# A nanobody against a Mycobacteriaceae transposase

The nanobody covered a patch of this transposase formed by short strands, their neighboring loops and the C-terminal end of the chain. The surface mixed aromatic and aliphatic side chains with charged groups and exposed backbone.

Target sequence: MPFLGCDHGSVAVGGLPEIDVARVQRWCAGQVPEHVRDQVRVECDVAPRHLTICECRPPWREDFGPDWTRFPIARLHYTKATGLWTLYWRDSNEKYHRYAPLDPSPQVQDLLDYLDARADPIFWG

Starting nanobody: QVQLQESGGGLVQAGGSLRLSCAASGRTFSTYAMGWFRQAPGKEREFVAAVSPGGGRTYYADSVKGRFTISRDNAKNTVFLQMNSLKPEDTAVYYCAGSRLLFALQSPEIVDYWGKGTQVTVSS

Structure prediction before any mutation:
Amino acid sequence: MPFLGCDHGSVAVGGLPEIDVARVQRWCAGQVPEHVRDQVRVECDVAPRHLTICECRPPWREDFGPDWTRFPIARLHYTKATGLWTLYWRDSNEKYHRYAPLDPSPQVQDLLDYLDARADPIFWG
Amino acid sequence: QVQLQESGGGLVQAGGSLRLSCAASGRTFSTYAMGWFRQAPGKEREFVAAVSPGGGRTYYADSVKGRFTISRDNAKNTVFLQMNSLKPEDTAVYYCAGSRLLFALQSPEIVDYWGKGTQVTVSS
């Protein structure tokens, strides 16, 4: 992907707080060392009210040109009325459920720290 | 921190079956992706199979698809590799491996934890 170089590309994306989106994107980028980014990545998909964190992998065959495989780890949902982020997990039927053990937080970093702590295997497949 | 110990290797005739086990100790096993690699004499260590921390996602090298099955029992901190329809080409030392990310298990360079290996020999 060519670099666009826009410093103000953090304008509110999908109505989410742009500072929080940037924090999640930085967290995702930091999940793998630079030298292995051609083999595995962690990225987030941006939507109007949530961010979905995905583990990504290229096709098994290098001569195959198709898209990277993306597997959701977790979803971070933003409730505009309260200013709170809520953690969601994805079941085997591809349905998302509120993660009840962790209270919503105005600091998205609290949710990212929880994922980093690896306290619950439910997020990791 | 995490120690991995393989067992179940041995000598088997072509067409036979063998089940490898990998016992994990130390940290919380259920939050790590686990896998198997193998190394034949004179060859690089190659990916065989991987399973997600929860056990819901599995991946296999093309050479073993349909013949090998990876699974895990998180209550017993154990990973298994069921190997069916074995071929002489499957002869190798088999290594248990662990990583924070499932897809990181595609390359031996980025594996976080290794077992000591168990020899599998398939006679013709």

Residues are numbered sequentially along each chain, not by an antibody scheme. All structures and outcomes here are computed predictions, plausible but never checked by experiment.

Of the nanobody's three binding loops, CDR1 lay by the target's Arg118, CDR2 met Phe71, Trp124 and Gly125, and CDR3 ran along the strand carrying Glu55. Each step applied mutations to the best design so far and was compared with it.

## Contacts across the three loops

Step 1 was S52G+G55D+S107Y. The binder's Ser52 and Gly55 had both hydrogen-bonded to the backbone of the target's Gly125, while Ser107 only grazed Gln39. The variant was far inferior by the score, and the model could not place it reliably. Losing a hydroxyl, restricting a flexible turn or adding a bulky ring could each have contributed.

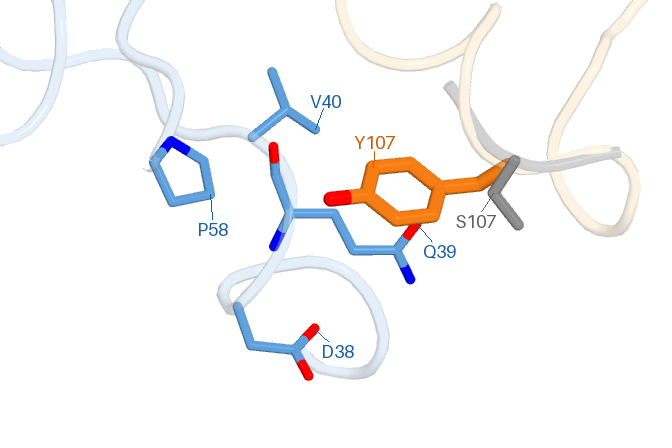
S107Y, laid onto the earlier design's pose near the target's Asp38, Gln39, Val40 and Pro58, with the old side chain gray, the new one orange and target residues blue. In every panel, a dashed line is a polar contact in that particular model; the description keeps to bonds found in a majority of the models.

Step 2 made T31V+Y59F+L101Y. The binder's Thr31 had rested against the target's Arg118, Asp120 and Pro121, with a backbone hydrogen bond to Arg118. Tyr59 had touched Trp60, and Leu101 had touched Val42 and Glu55. By the score, the result was inferior. Its pose was uncertain, so crowding by Tyr101 was only one possible explanation.

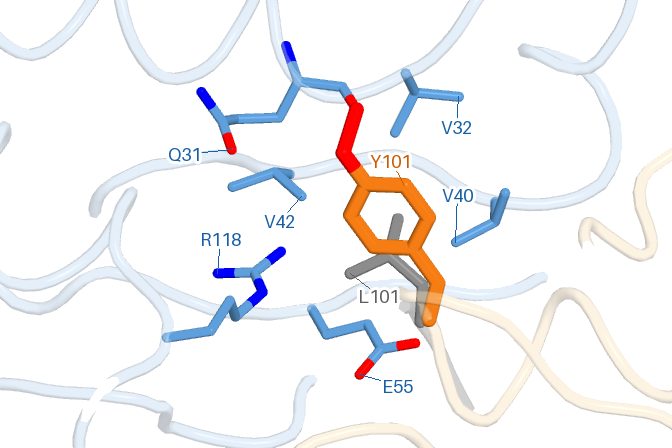
L101Y among the target's Val40, Val42, Glu55 and Arg118.

Step 3, T31R+Q106H, changed that threonine again, along with the binder's Gln106, which had hydrogen-bonded to the backbone of the target's Gln39 and leaned on Trp60. It proved inferior by the score and gave no dependable pose. A histidine ring may not have reproduced glutamine's reach, though the arginine could also have been responsible.

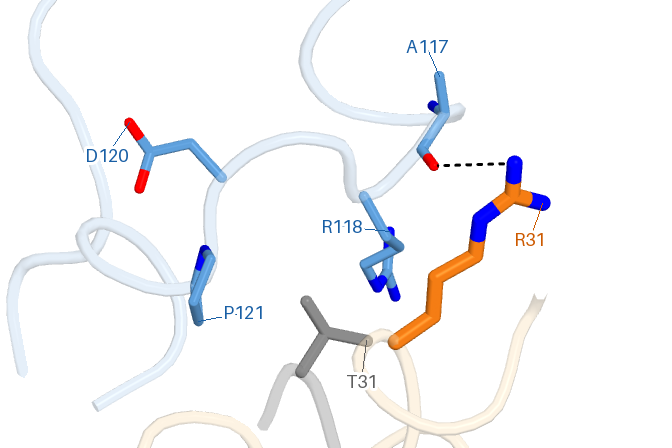
T31R beside the target's Ala117, Arg118, Asp120 and Pro121.

Step 4 combined T31K+L102F+I110L. Besides Thr31, it replaced the binder's Leu102, whose backbone had bonded to the target's Glu55, and Ile110, which had touched Val36. This design was superior by the score and became the best design so far. Lys31 hydrogen-bonded to the backbone of Ala117 and lay against Arg118, while Phe102 and Leu110 kept their predecessors' contacts. The binder's Gln106 also gained a hydrogen bond to the target's Arg57. The new bonds may have helped, but no single mutation could take the credit.

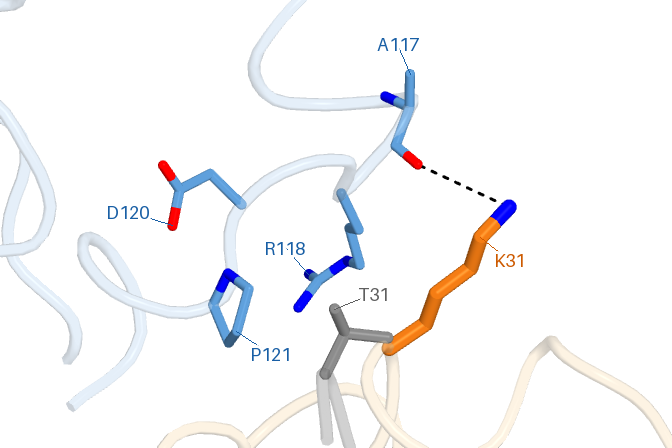
T31K with the target's Ala117, Arg118, Asp120 and Pro121.

## Around Phe71 and the target's C-terminal end

Step 5 tried G54D+R57N+R100K. The binder's Gly54 had shared a backbone hydrogen bond with the target's Gly125, and the binder's own Arg57 had lain on Phe71. Arg100 had touched and backbone-bonded to Arg118, despite their like charges. The score was about level, so nothing was carried forward. Asp54 met Pro121 and Ile122, Asn57 kept Phe71 and bonded to the Gly125 backbone, and Lys100 stayed against Arg118. Ser52 lost its bond to Gly125, so gains and losses may have canceled.

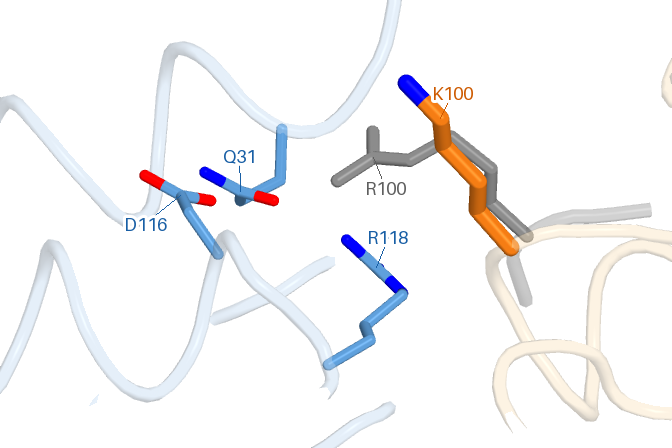
R100K near the target's Gln31, Asp116 and Arg118.

In step 6, K31L+R57I replaced the binder lysine that had bonded to the target's Ala117 and the arginine resting on Phe71. The pair came out far inferior by the score, with no trustworthy pose. Neither new side chain could form hydrogen bonds, which plausibly mattered beside so much exposed target backbone.

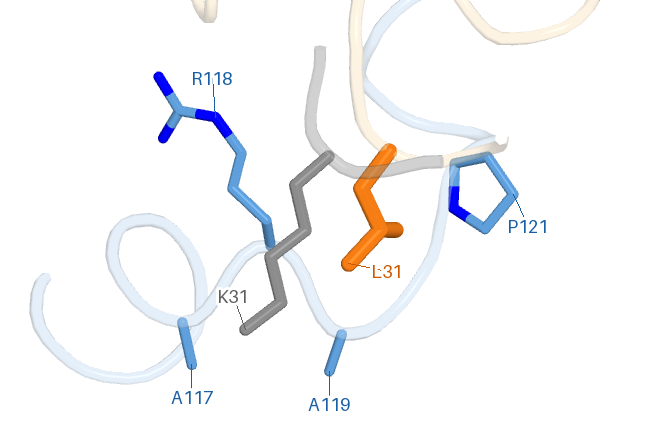
K31L next to the target's Ala117, Arg118, Ala119 and Pro121.

Step 7 introduced S52D+P53V, where the binder's Ser52 had bonded to the target's Gly125 and Pro53 had sat against Trp124. The variant was inferior by the score. Asp52 touched Gly125 without the hydrogen bond, Val53 reached both Pro121 and Trp124, and the binder's Arg57 formed a salt bridge with Glu55. These additions perhaps failed to offset the loss of proline's rigidity or a negative charge near the target's terminal carboxylate.

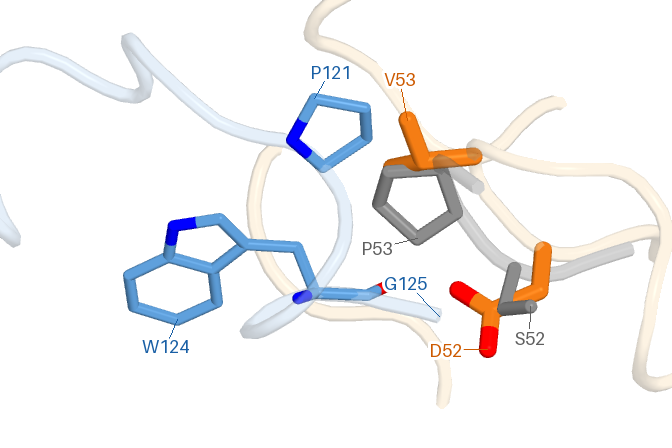
S52D+P53V by the target's Pro121, Trp124 and Gly125.

Step 8 was R57N alone, shortening the binder side chain that had lain on the target's Phe71. By the score it was inferior. Asn57 still touched the ring but made no bond to Gly125, so it probably gave up arginine's broad surface for nothing in return.

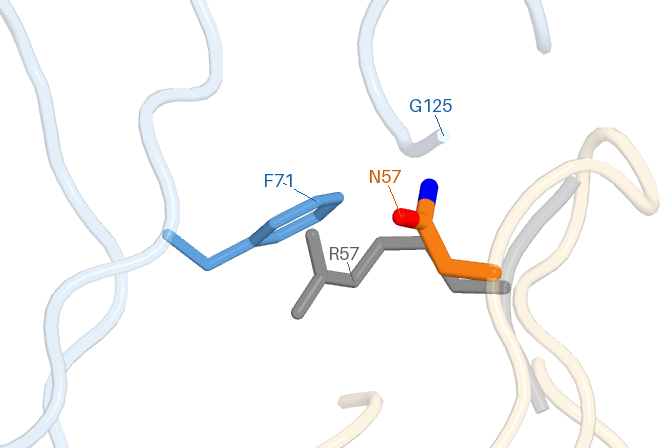
R57N with the target's Phe71 and Gly125.

Step 9 isolated R100K, at the binder position that had pressed against the target's Arg118. The score hardly moved, and Arg100 stayed. Lysine preserved both the packing and the backbone hydrogen bond, suggesting that either long, positive side chain could serve.

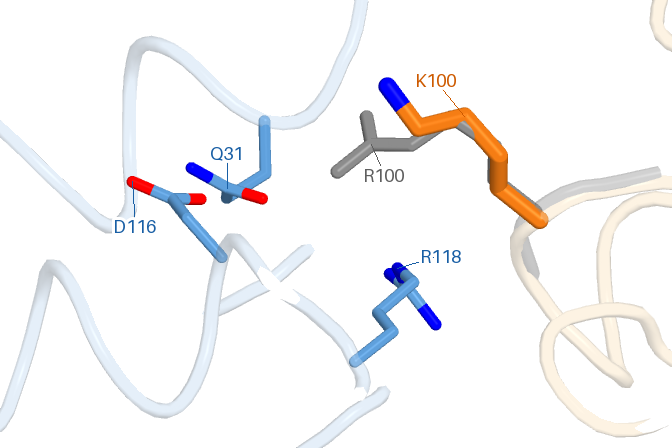
R100K beside the target's Gln31, Asp116 and Arg118.

Step 10 paired G54D+A104G. The binder's Gly54 had bonded to the target's Gly125, and Ala104 had only brushed Val40 and Glu55. Superior by the score, this variant became the best design so far. Asp54 settled against Pro121 and Ile122, while Gly104 remained marginal. The binder's Pro53, Leu101 and Leu110 picked up contacts with Pro121, Trp124 and Val40, respectively. Wider packing seemed to outweigh the Gly125 bonds lost at positions 52 and 54, although either mutation might have driven the shift.

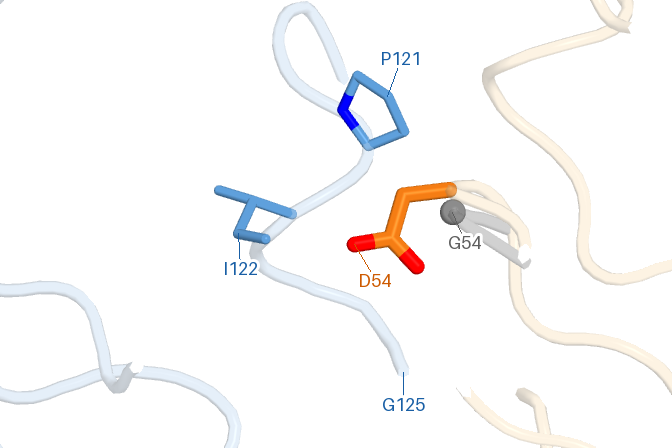
G54D near the target's Pro121, Ile122 and Gly125.

Step 11, R57K, kept the charge of the binder arginine resting on the target's Phe71. The outcome was inferior by the score. Lys57 touched Gly125 and hydrogen-bonded to its backbone but left Phe71, which suggested that the bond could not replace contact with the ring.

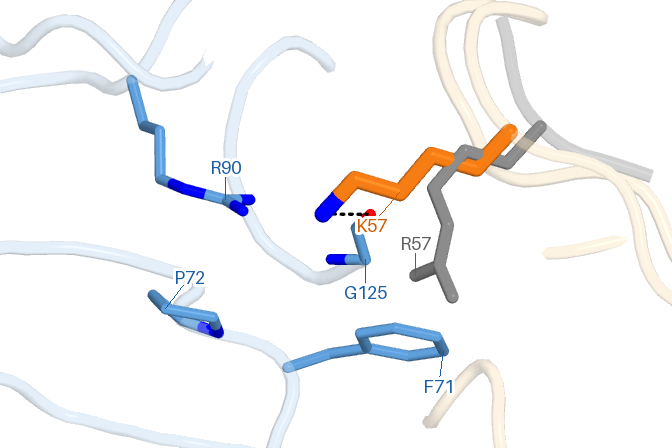
R57K among the target's Phe71, Pro72, Arg90 and Gly125.

Step 12 applied R57N to the same arginine on Phe71, now in a binder carrying Asp54 and Gly104. It was superior by the score and was carried forward. Asn57 both touched Phe71 and bonded to the Gly125 backbone. The binder's Phe102 also reached Gly125, while Tyr59 lost a hydrogen bond to the target's Arg57. The contrast with step 8 showed that context mattered: the altered loops probably let the short amide make both contacts at once.

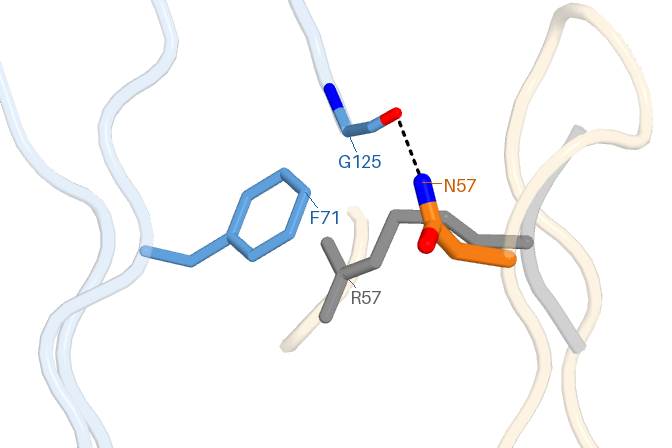
R57N beside the target's Phe71 and Gly125.

## CDR3 and the target's strands

Step 13 made F102L+Q106G. The binder's Phe102 had backbone-bonded to the target's Glu55 and touched Gly125, while Gln106 had bonded to the Gln39 backbone and lain against the target's Arg57. This design was far inferior by the score. Leu102 kept only the backbone bond, and Gly106 had no lasting contact. Stripping side-chain contacts from two points of the loop was the likely cause.

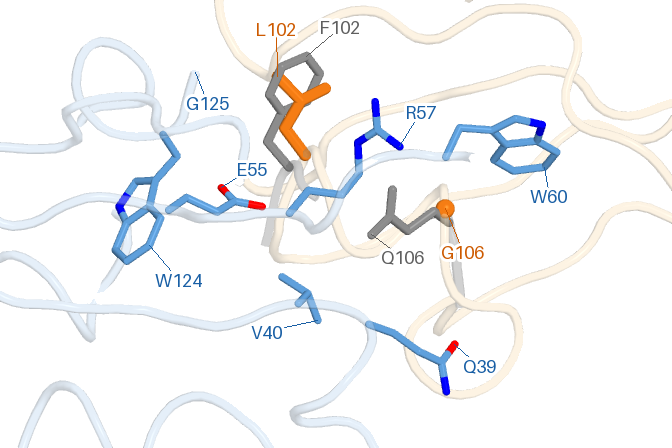
F102L+Q106G with the target's Gln39, Val40, Glu55, Arg57 and Gly125.

Step 14, N57I+Q106G, removed the same glutamine together with the binder asparagine that had linked the target's Phe71 and Gly125. By the score it was far inferior, and no reliable pose emerged. Two amides that had bonded to target backbone were gone, probably loosening CDR2 and CDR3 together.

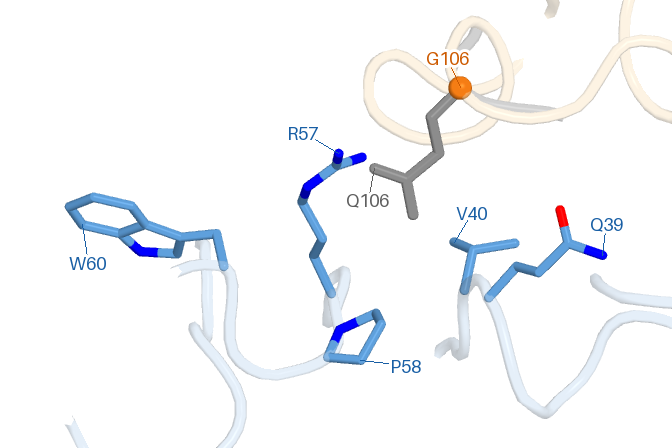
Q106G near the target's Gln39, Val40, Arg57 and Trp60.

Step 15 moved a hydroxyl from one binder ring to another with Y59F+F103Y. Tyr59 had touched the target's Arg57. Phe103 had nestled among the target's Val40, Glu55, Cys56, Arg57, Thr69 and Phe71, its backbone bonded to Glu55. The exchange was inferior by the score. Phe59 made no persistent contact, and Tyr103 lost Val40 and Thr69 while keeping the rest. The site may have been too snug for a hydroxyl, though the loss at position 59 could also have counted.

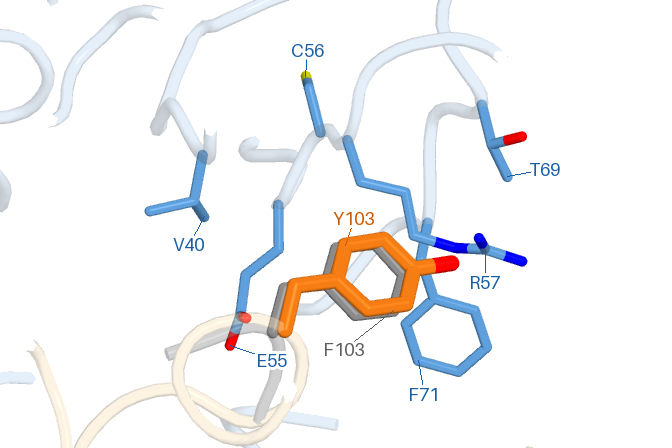
F103Y among the target's Val40, Glu55, Cys56, Arg57, Thr69 and Phe71.

Step 16, R100E, reversed the charge of the binder residue lying against the target's Arg118. It was far inferior by the score and could not be placed with confidence. Pairing opposite charges looks attractive, but the target's Asp116 was also nearby and may have repelled glutamate. That reading also fitted the tolerance of lysine.

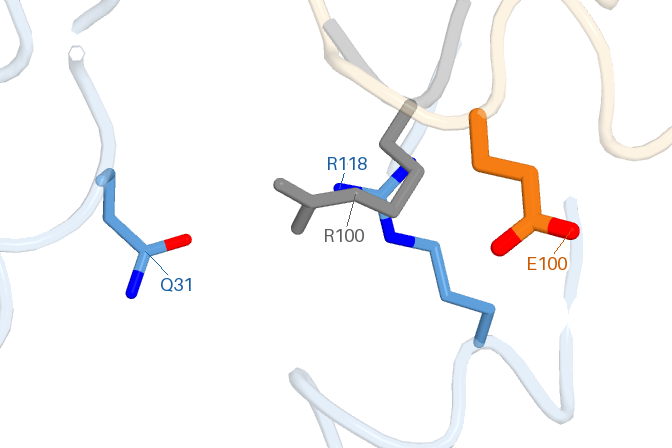
R100E by the target's Gln31 and Arg118.

## The CDR2 turn and the patch at Gln39

Step 17 was D54L+S107V. The binder's Asp54 had by then been touching only the target's Pro121, and Ser107 had hydrogen-bonded to Gln39. The variant was superior by the score and became the best design so far. Leu54 covered Pro121, Ile122 and Gly125 and restored the backbone bond to Gly125, while Val107 rested on Gln39. The binder's Ser52 regained its Gly125 bond, Asn57 switched its bond to the Trp124 backbone, and Glu109 reached His35. Leucine plausibly suited this nonpolar patch better than aspartate, but its share could not be separated from valine's.

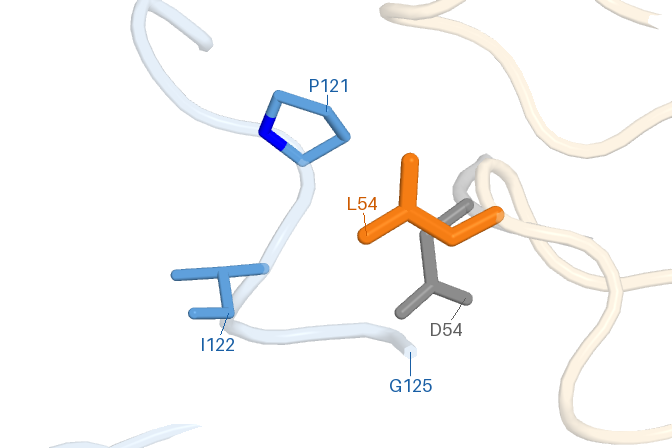
D54L with the target's Pro121, Ile122 and Gly125.

Step 18 tried S52N+G55D. The binder's Ser52 had bonded to the target's Gly125, which Gly55 only skimmed. The result was far inferior by the score, and its pose was unresolved. As in step 1, both positions changed together, so a distorted turn or repulsion from the chain's end remained conjecture.

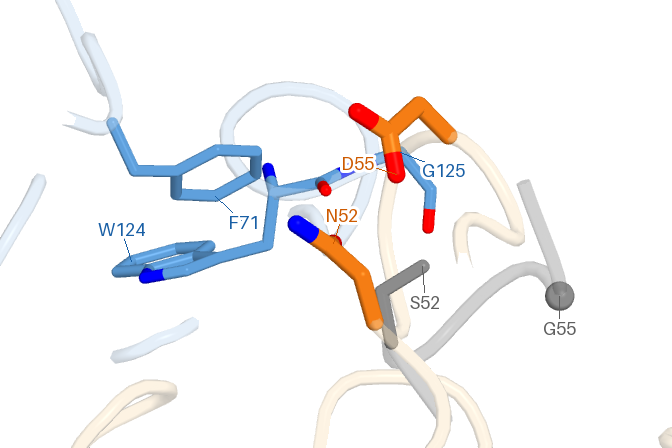
S52N+G55D, laid onto the earlier design's pose near the target's Phe71, Trp124 and Gly125.

## The whole interface

The best design overall came from step 17 and carried T31K+G54L+R57N+L102F+A104G+S107V+I110L. It was far superior to the start by the score, with a confidently predicted interface.

Final nanobody: QVQLQESGGGLVQAGGSLRLSCAASGRTFSKYAMGWFRQAPGKEREFVAAVSPLGGNTYYADSVKGRFTISRDNAKNTVFLQMNSLKPEDTAVYYCAGSRLFFGLQVPELVDYWGKGTQVTVSS

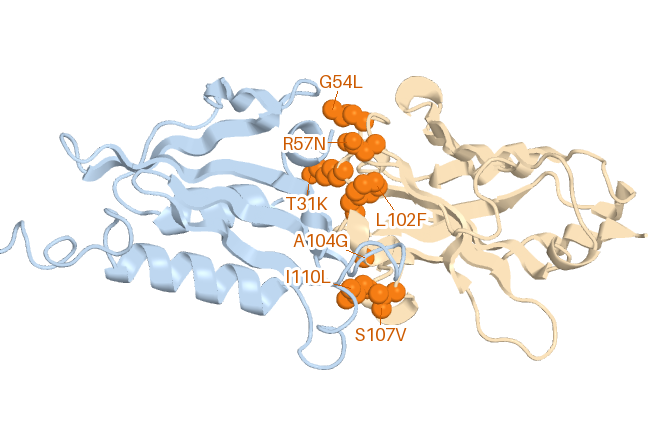
The final complex, with the target pale blue, the binder pale orange and side chains that differ from the start shown as orange spheres.

Along the target's strands, the predictions favored phenylalanines at binder positions 102 and 103, both backbone-bonded to Glu55 and touching Phe71, with Leu101 alongside. Gln106 supplied an amide for the target's Gln39 backbone, and Leu110 a nonpolar side chain for Pro33, Val36 and Val40. Binder position 100 favored a long, positive residue, and its arginine finally formed a salt bridge with the target's Asp116 and a hydrogen bond with Gln31. The binder's Lys31 lay nearby on Arg118.

At the target's C-terminal end, the predictions favored a compact CDR2 turn with Ser52 and Gly55, nonpolar packing from Pro53 and Leu54, and Asn57 where it could reach both Phe71 and the terminal backbone. They most clearly disfavored glutamate at binder position 100 and lysine at 57. On the weaker evidence of combined mutations, they also argued against aspartate at 52 or 55, isoleucine at 57, tyrosine at 101 or 103, and giving up Tyr59 or Gln106.